The target is a PepSY domain-containing protein from Rhodospirillales.

Target sequence: MQPSALFLSLFLAAAPSAMADSISQDEAREAVKKGDIRPLSDAIAKAESAYQGHLLDAELEREDGKYVYEIKIMTKEGWRRKLYLDAQTLDILKEKAKPPQQKSDSDKKGK

Starting binder: QLLRWFRDPRVYRRTFQRALRLADRFFPDVSDRELGEVIREQFREARRRGLYAEDEVELFRIIFRRVVEVLEARQAQ

Structure prediction before any mutation:
């Protein structure tokens, strides 16, 4: 007699979150209150310790059911780095870097 | 060179607005009035302590790190 197992399977299948969703204020608040994600101060500290730099911006997103901190920092050398941190573990998932002086004078005239 | 931010209202306004926007994103339960009060207090504290920033990036970091610490401490109650 296995009626309960079938019902549990249906509940799990109904759990997938929407993909490409921007995170709402209510969703972020609930995730932090549940302890599903680390506090913002921890994410900032992780990003700054990985580079000797200063916070420029932070954002919390949900991608494919995972919460991700996007932390932008400016290094002492003038590089802008964007770190993508797993919001539950603070592991660095990926990063992007932009060199100092993103624009140059040559771009103004089509050079 | 050290930024004398407390003498330039444009630097203050840009940093305040950035801190408010970012704090509102991460602390939506806190009213705009309370967020503004917390941010203003961090500027006052930095001025009282004679903290100068190297540039606007460092100023924002100093202010916002303190704002986050205060707000997270309030939430941990």
């Amino acid at each position: 007699m296995q009626p309960s197992a079938l019902f549990l399977s249906l509940f799990l299948a109904a759990a997938p979150s929407a993909m490409a969703d921007s995170i709402s204020q209510d969703e972020a608040r609930e995730a932090v209150k549940k302890g599903d994600i680390r506090p913002l101060s921890d994410a900032i500290a992780k990003a700054e310790s990985a580079y000797q730099g200063h916070l420029l911006d932070a954002e919390l997103e949900r991608e494919d059911g995972k919460y991700v901190y996007e932390i932008k920092i400016m290094t002492k050398e003038g590089w802008r780095r964007k770190l993508y941190l797993d919001a539950q573990t603070l592991d660095i998932l990926k990063e992007k870097a932009k060199p100092p002086q993103q624009k140059s004078d040559s771009d103004k005239k089509g050079k | 060179q050290l930024l004398r931010w407390f003498r330039d209202p444009r630097v203050y306004r840009r940093t305040f607005q950035r801190a408010l926007r970012l704090a509102d994103r991460f602390f939506p339960d806190v009213s705009d009035r309370e967020l503004g009060e917390v941010i203003r207090e961090q500027f006052r504290e930095a001025r009282r302590r004679g903290l100068y920033a190297e540039d606007e990036v460092e100023l924002f970091r100093i202010i916002f790190r303190r704002v986050v610490e205060v707000l997270e401490a309030r939430q941990a109650q």

Every structure and every verdict on binding here comes from prediction, and none has been measured.

## Variant 1: R10A

The first swap trims Arg10, in the binder's second helix, to alanine. The arginine has no lasting contact with the target.

The change is predicted to be neutral. Ala10 makes no lasting contact either, so the interface probably has little use for this side chain. The starting binder remains the working design.

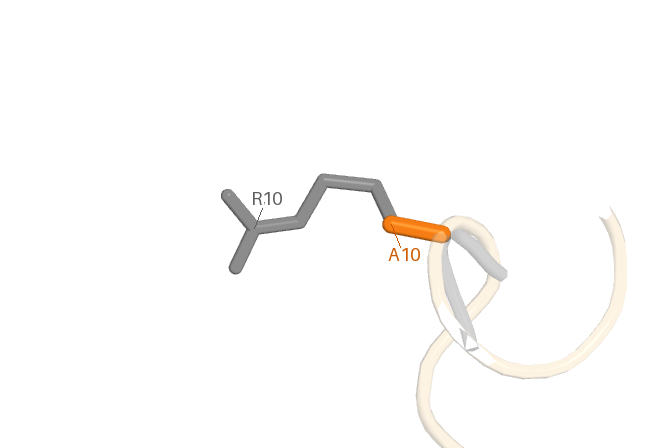
R10A, with the old binder laid onto the new pose, the old side chain in gray and the new one in orange; target residues, blue in these close-ups, are too distant to appear. These views use one predicted model apiece and draw its polar contacts as dashes; the text goes by what most predictions agree on, which may be fewer bonds.

## Variant 2: R21Y and F26Y

Two residues in the second helix become tyrosine. Arg21 has no steady partner, while Phe26 nestles against the target's Leu40, Ala58, Glu59, Leu60 and Tyr69.

Predicted affinity decreases sharply, and the binder can no longer be placed reliably. Tyrosine adds a hydroxyl to the phenylalanine ring, which could be costly in a largely nonpolar patch. R21Y may also contribute, since the swaps come together.

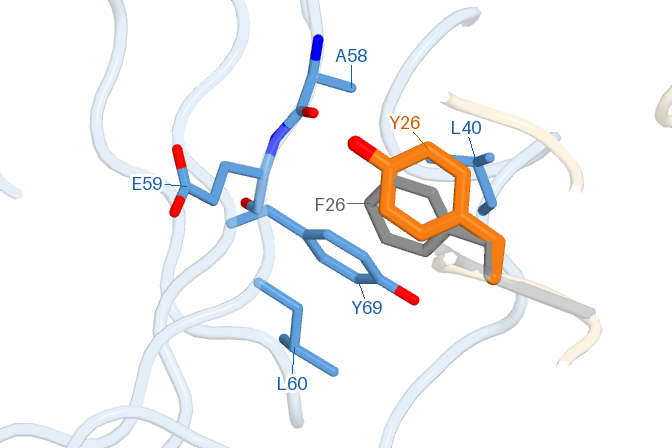
F26Y, laid onto the earlier design's pose, with target residues Leu40, Ala58, Glu59, Leu60 and Tyr69.

## Variant 3: F60Y

Phe60, in the binder's fourth helix, rests on Leu55 and Leu56 in a strand of the target. Here it alone becomes tyrosine.

This variant ranks worse, and its position on the target is uncertain. The only addition is a hydroxyl, which suggests that a polar tip is unwelcome beside the leucines, where it may give up water without finding a hydrogen-bond partner.

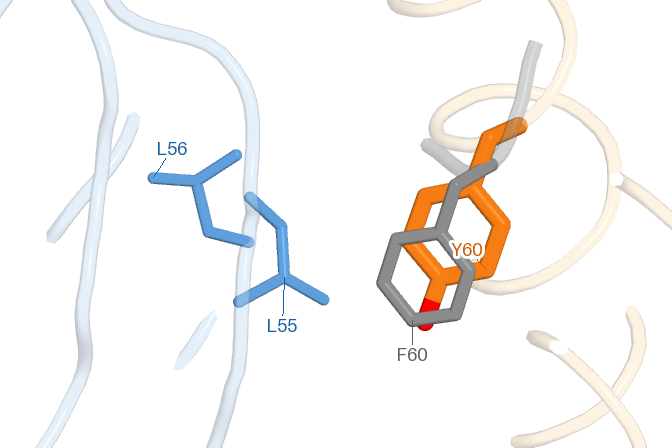
F60Y beside target residues Leu55 and Leu56.

## Variant 4: R21Y and F64P

R21Y returns, now with proline replacing Phe64. Arg21 has no regular contact, but Phe64 reaches from the fourth helix to the target's Leu40, Ile44 and Leu55.

The pair is predicted to weaken binding, and no dependable pose emerges. Proline is the natural suspect, because it removes a large hydrophobic ring and interrupts the helix's backbone hydrogen bonds. Its effect cannot be separated from that of Tyr21, however.

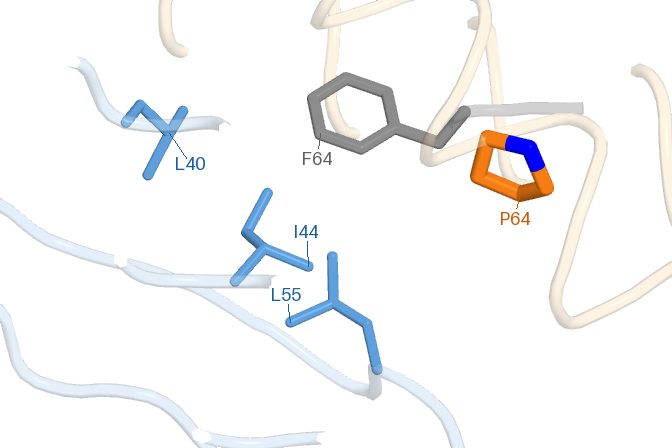
F64P with target residues Leu40, Ile44 and Leu55.

## Variant 5: V68M

One turn farther along the fourth helix, Val68 sits against the target's Leu40 and Ser41. The swap puts methionine there.

V68M is predicted to be deleterious, leaving the placement of the binder in doubt. Methionine is still hydrophobic, but it is longer and more flexible than valine, so this spot may call for a compact shape. The working design is still the starting sequence.

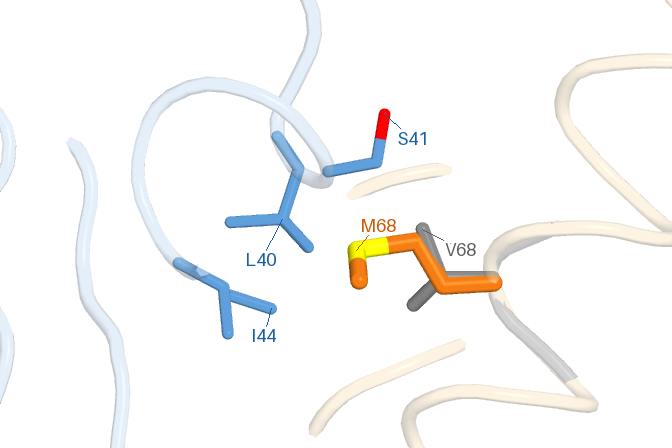
V68M, laid onto the earlier design's pose, with target residues Leu40, Ser41 and Ile44.

## Variant 6: P28G

Pro28 lies in the loop after the binder's second helix and leans on the target's Gln25. It becomes glycine.

Predicted affinity increases. Gly28 only grazes Gln25 and Arg29 of the target, but the backbone of the binder's Asp24 gains a hydrogen bond to Gln25. Meanwhile, binder Asp29 loses its salt bridge and packing with Arg29, and binder Arg18 stops resting on the target's Leu56. A more flexible loop may let the end of the helix settle better, though these mixed changes do not fully explain the gain. P28G joins the working design.

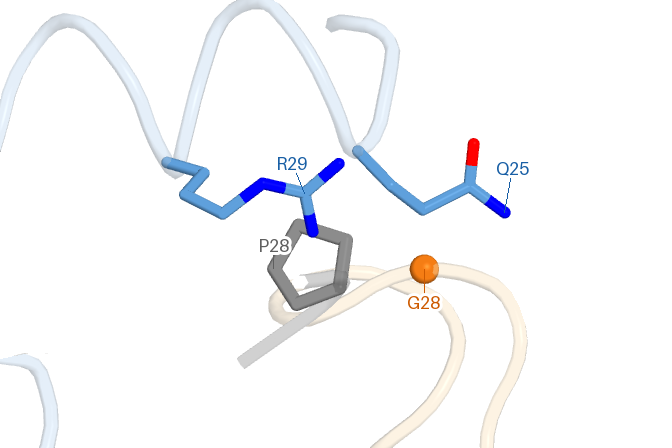
P28G near target residues Gln25 and Arg29.

## Variant 7: R25W and V68Q

The binder's Arg25 forms salt bridges with the target's Asp57 and Glu59 and hydrogen bonds to the backbone of Ala58. It becomes tryptophan, while Val68, which touches the target's Leu40 and Ser41, becomes glutamine.

The variant ranks far worse and has no trustworthy pose. Tryptophan cannot supply the positive charge that suits this acidic strand, and glutamine puts a polar group beside a leucine. Either could be responsible.

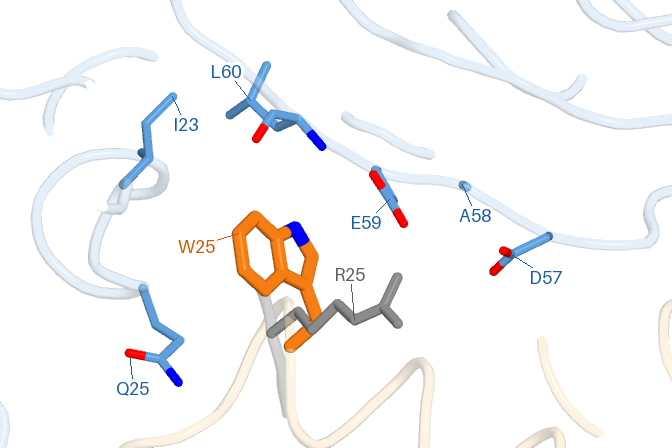
R25W with nearby target residues, including Asp57, Ala58 and Glu59.

## Variant 8: R61V

Arg61, in the fourth helix, lies against the target's His54 and Glu48 and forms a salt bridge with the latter. Valine takes its place.

The swap is predicted to weaken binding. Val61 still touches His54, but the Glu48 contact is gone, and the binder's Phe60 slips off the target's Leu56. Valine branches close to the backbone and is a relatively poor helix former, so it may disturb the local fit as well as giving up the charge.

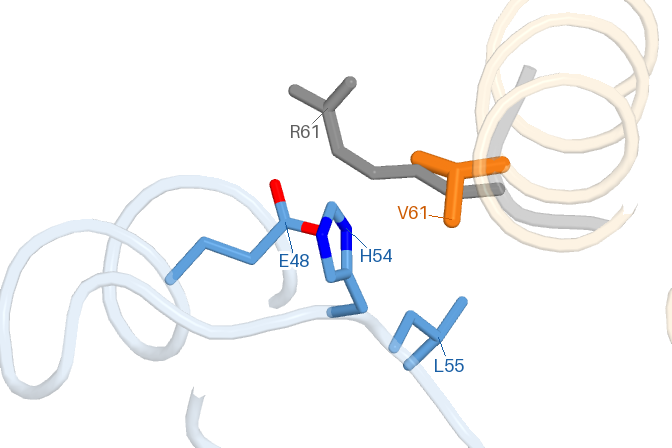
R61V with target residues Glu48, His54 and Leu55.

## Variant 9: V68Q

This time glutamine replaces Val68 on its own, at the contact with the target's Leu40 and Ser41.

Predicted affinity decreases steeply, and the binding arrangement becomes unclear. V68Q is therefore enough to cause a large drop, which leaves the effect of R25W unresolved. Together with the methionine result, this suggests that longer side chains fit poorly here, especially polar ones.

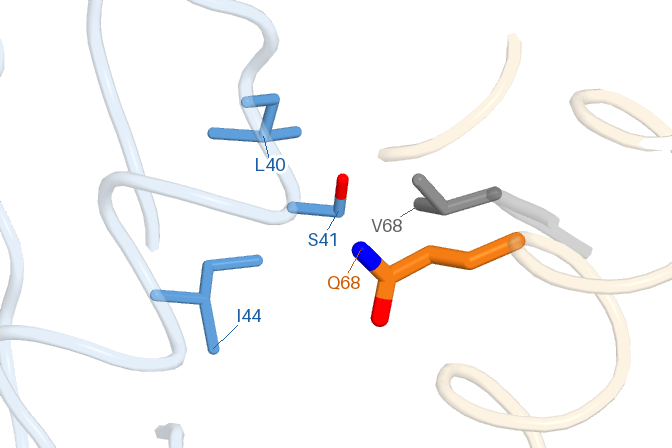
V68Q with target residues Leu40, Ser41 and Ile44.

## Variant 10: D24K and E72D

The binder's Asp24 hydrogen bonds to the target's Gln25 through both backbone and side chain, and it becomes lysine. Glu72, in the fourth helix, shortens to aspartate. The glutamate lies against the target's Ser41 and hydrogen bonds to its side chain and to the backbone of Leu40 and Ser41.

Together the swaps are predicted to be deleterious. Lys24 keeps only the backbone bond. Asp72 holds on to Ser41 and touches the target's Pro39, but apparently cannot reach the Leu40 backbone. Elsewhere, the binder's Glu58 and Val68 pick up His54 and Ile44 respectively, while its Phe60 loses Leu56 and its Phe64 loses Leu40. The shorter acid is a plausible cause, but neither swap is isolated.

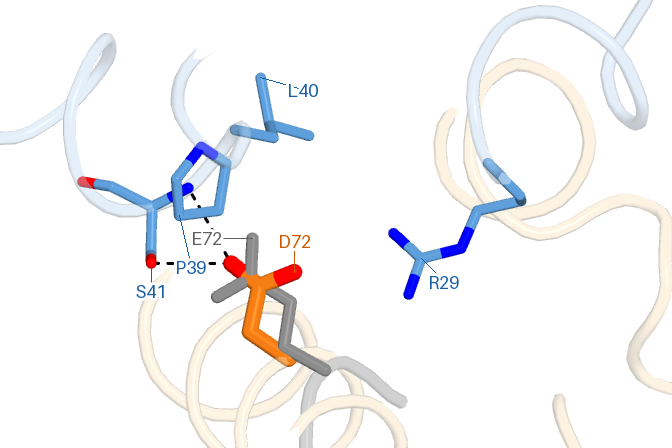
E72D with target residues Arg29, Pro39, Leu40 and Ser41.

## Variant 11: F60V

The binder's Phe60, which covers the target's Leu55 and Leu56, is exchanged for valine.

This ranks far worse, with no well-defined placement on the target. Valine is nonpolar but probably too small to cover the same surface. Given the tyrosine result, the position seems to need both a broad side chain and a nonpolar tip.

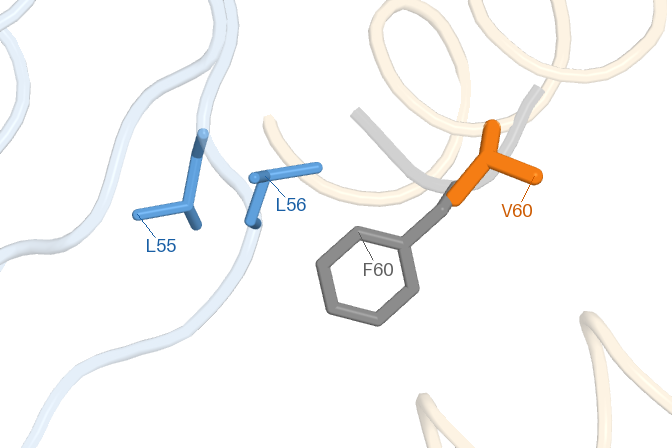
F60V, laid onto the earlier design's pose, with target residues Leu55 and Leu56.

## Variant 12: D24S and R65M

Asp24, hydrogen bonded to the target's Gln25, becomes serine, and Arg65 in the fourth helix becomes methionine. Arg65 paired with the target's Glu48 in the starting binder but has no steady contact in the working design.

The combination is predicted to strengthen binding. Ser24 keeps the backbone bond, and Met65 settles onto the target's Ser41 and Ile44. The binder's Asp29 regains its salt bridge with Arg29 and its Glu58 meets His54, although its Leu22 leaves Asp57 and its Phe64 leaves Ile44. Trading an idle charge for hydrophobic contact is an appealing explanation, but serine may share the credit. Both swaps are carried forward.

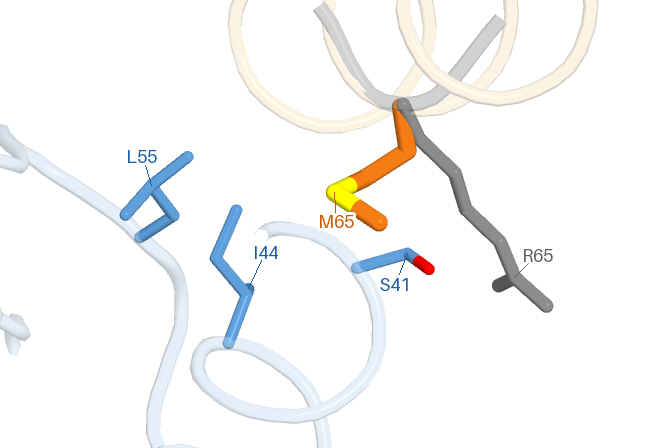
R65M with target residues Ser41, Ile44 and Leu55.

## Variant 13: L22G and D29E

Leu22, in the second helix, touches the target's Ala58 and becomes glycine. The binder's loop residue Asp29, salt-bridged to the target's Arg29, lengthens to glutamate.

Predicted affinity decreases greatly, and the pose is no longer reliable. Glycine removes a hydrophobic contact and tends to loosen helices, whereas glutamate at least preserves the charge. That makes L22G the likelier cause, though the pairing leaves it unproven.

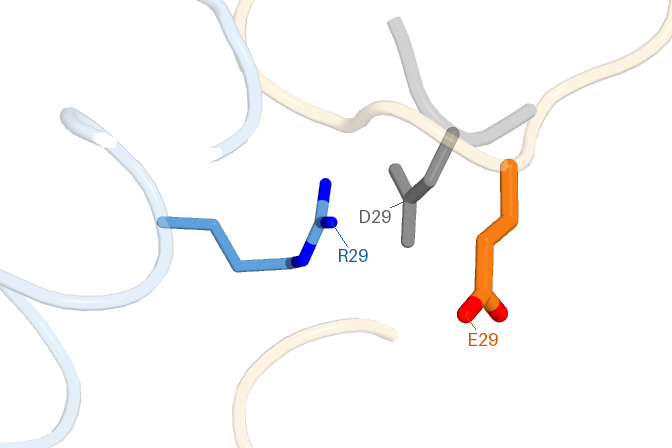
D29E, laid onto the earlier design's pose, with target residue Arg29.

## Variant 14: V68Q

Glutamine is tried again at position 68, now with Ser24 and Met65 in the binder. In this working design, Val68 rests on the target's Ser41.

Once more the swap is predicted to be strongly deleterious. Gln68 touches Ser41 and even hydrogen bonds to its backbone, but the binder's Met65 loses Ser41 and its Ser24 loses the bond to Gln25. The longer side chain seems to make its new bond at the expense of the wider fit.

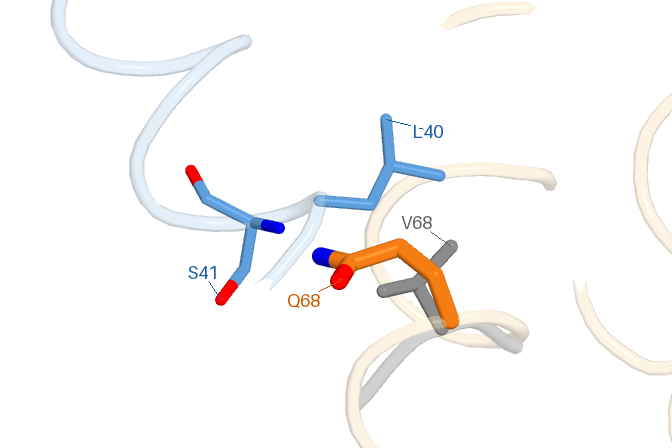
V68Q with target residues Leu40 and Ser41.

## Variant 15: R61A

The binder's Arg61 still contacts the target's His54 and forms its salt bridge with Glu48. Now it is cut back to alanine.

The variant ranks better. Ala61 fits against His54 and Leu55, and neighboring binder residues gain contacts too: Val57 with the target's Met74, Phe64 with Ile44, and Met65 with Ala45. A small, helix-friendly residue may let the fourth helix sit closer, outweighing the lost salt bridge. Valine also lost that bridge and ranked worse, so shape probably matters, although it was tested in an earlier design. R61A enters the working design.

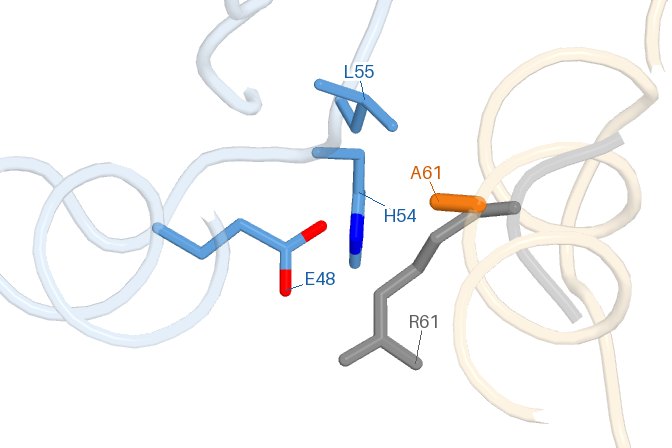
R61A with target residues Glu48, His54 and Leu55.

## Variant 16: E69F and E72D

The binder's Glu69, which only brushes the target's Ser41, becomes phenylalanine. Glu72, hydrogen bonded to Ser41 and the Leu40 backbone, becomes aspartate.

These swaps are predicted to weaken binding substantially. Phe69 finds no lasting partner, and Asp72 keeps the bonds to Ser41 but again misses Leu40. That repeated loss suggests glutamate's reach is useful, though E72D is never tested alone and an unpartnered aromatic ring may carry its own cost.

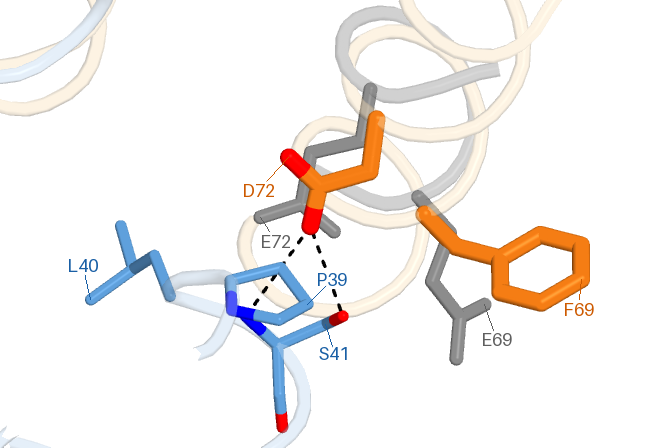
E72D and E69F with target residues Pro39, Leu40 and Ser41.

## Variant 17: S24M and E58N

Ser24, whose backbone bonds to the target's Gln25, becomes methionine. Glu58, lying against the target's His54 from the fourth helix, becomes asparagine.

Predicted affinity decreases. Met24 retains the backbone bond and Asn58 adds a hydrogen bond to His54, while the binder's Asp29 loses its packing against Arg29. These small shifts do not clearly explain the result, and neither swap is kept.

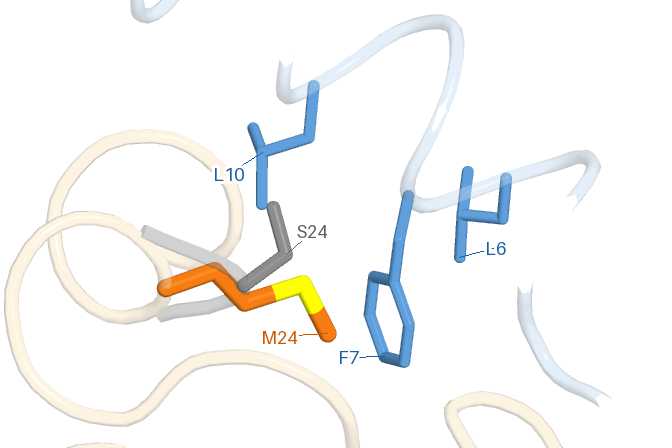
S24M, with the old binder laid onto the new pose, near target residues Leu6, Phe7 and Leu10.

## The final design

The best design overall is variant 15, which carries D24S, P28G, R61A and R65M. It ranks far better than the starting binder, and its interface is predicted with confidence.

Final binder: QLLRWFRDPRVYRRTFQRALRLASRFFGDVSDRELGEVIREQFREARRRGLYAEDEVELFAIIFMRVVEVLEARQAQ

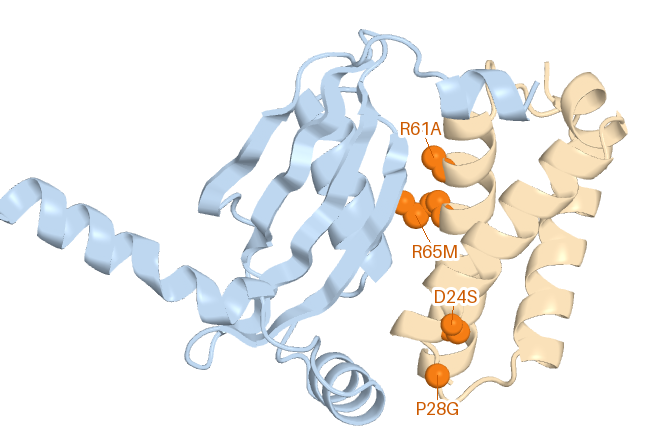
The final complex, with the target in pale blue, the binder in pale orange and the side chains that differ from the start as orange spheres.

## What this target wants

The predictions favor a hydrophobic center built on the binder's Phe26, Phe60 and Phe64, which together cover the target's Leu40, Ile44, Leu55 and Leu60. Phenylalanine is the preferred choice among those tried at all three, with the clearest evidence at position 60. Around them, the fourth helix does best with a small alanine at 61, a compact valine at 68 and, on paired evidence, a methionine at 65 lying along the target's Ser41, Ile44 and Ala45.

Polar contacts frame that center. The binder's Arg25 pairs with the target's Asp57, its Asp29 pairs with Arg29, and its Glu72 reaches Ser41 and the Leu40 backbone. The binder's Arg18 and Ser24 add hydrogen bonds to Leu56 and Gln25, and the loop favors glycine over proline at 28.

The predictions argue against tyrosine or valine at 60, valine at 61 and longer side chains at 68. More tentatively, they discourage shortening Glu72 or putting glycine or proline into the contacting helices. Overall, they favor close, well-shaped packing, even at the price of a salt bridge.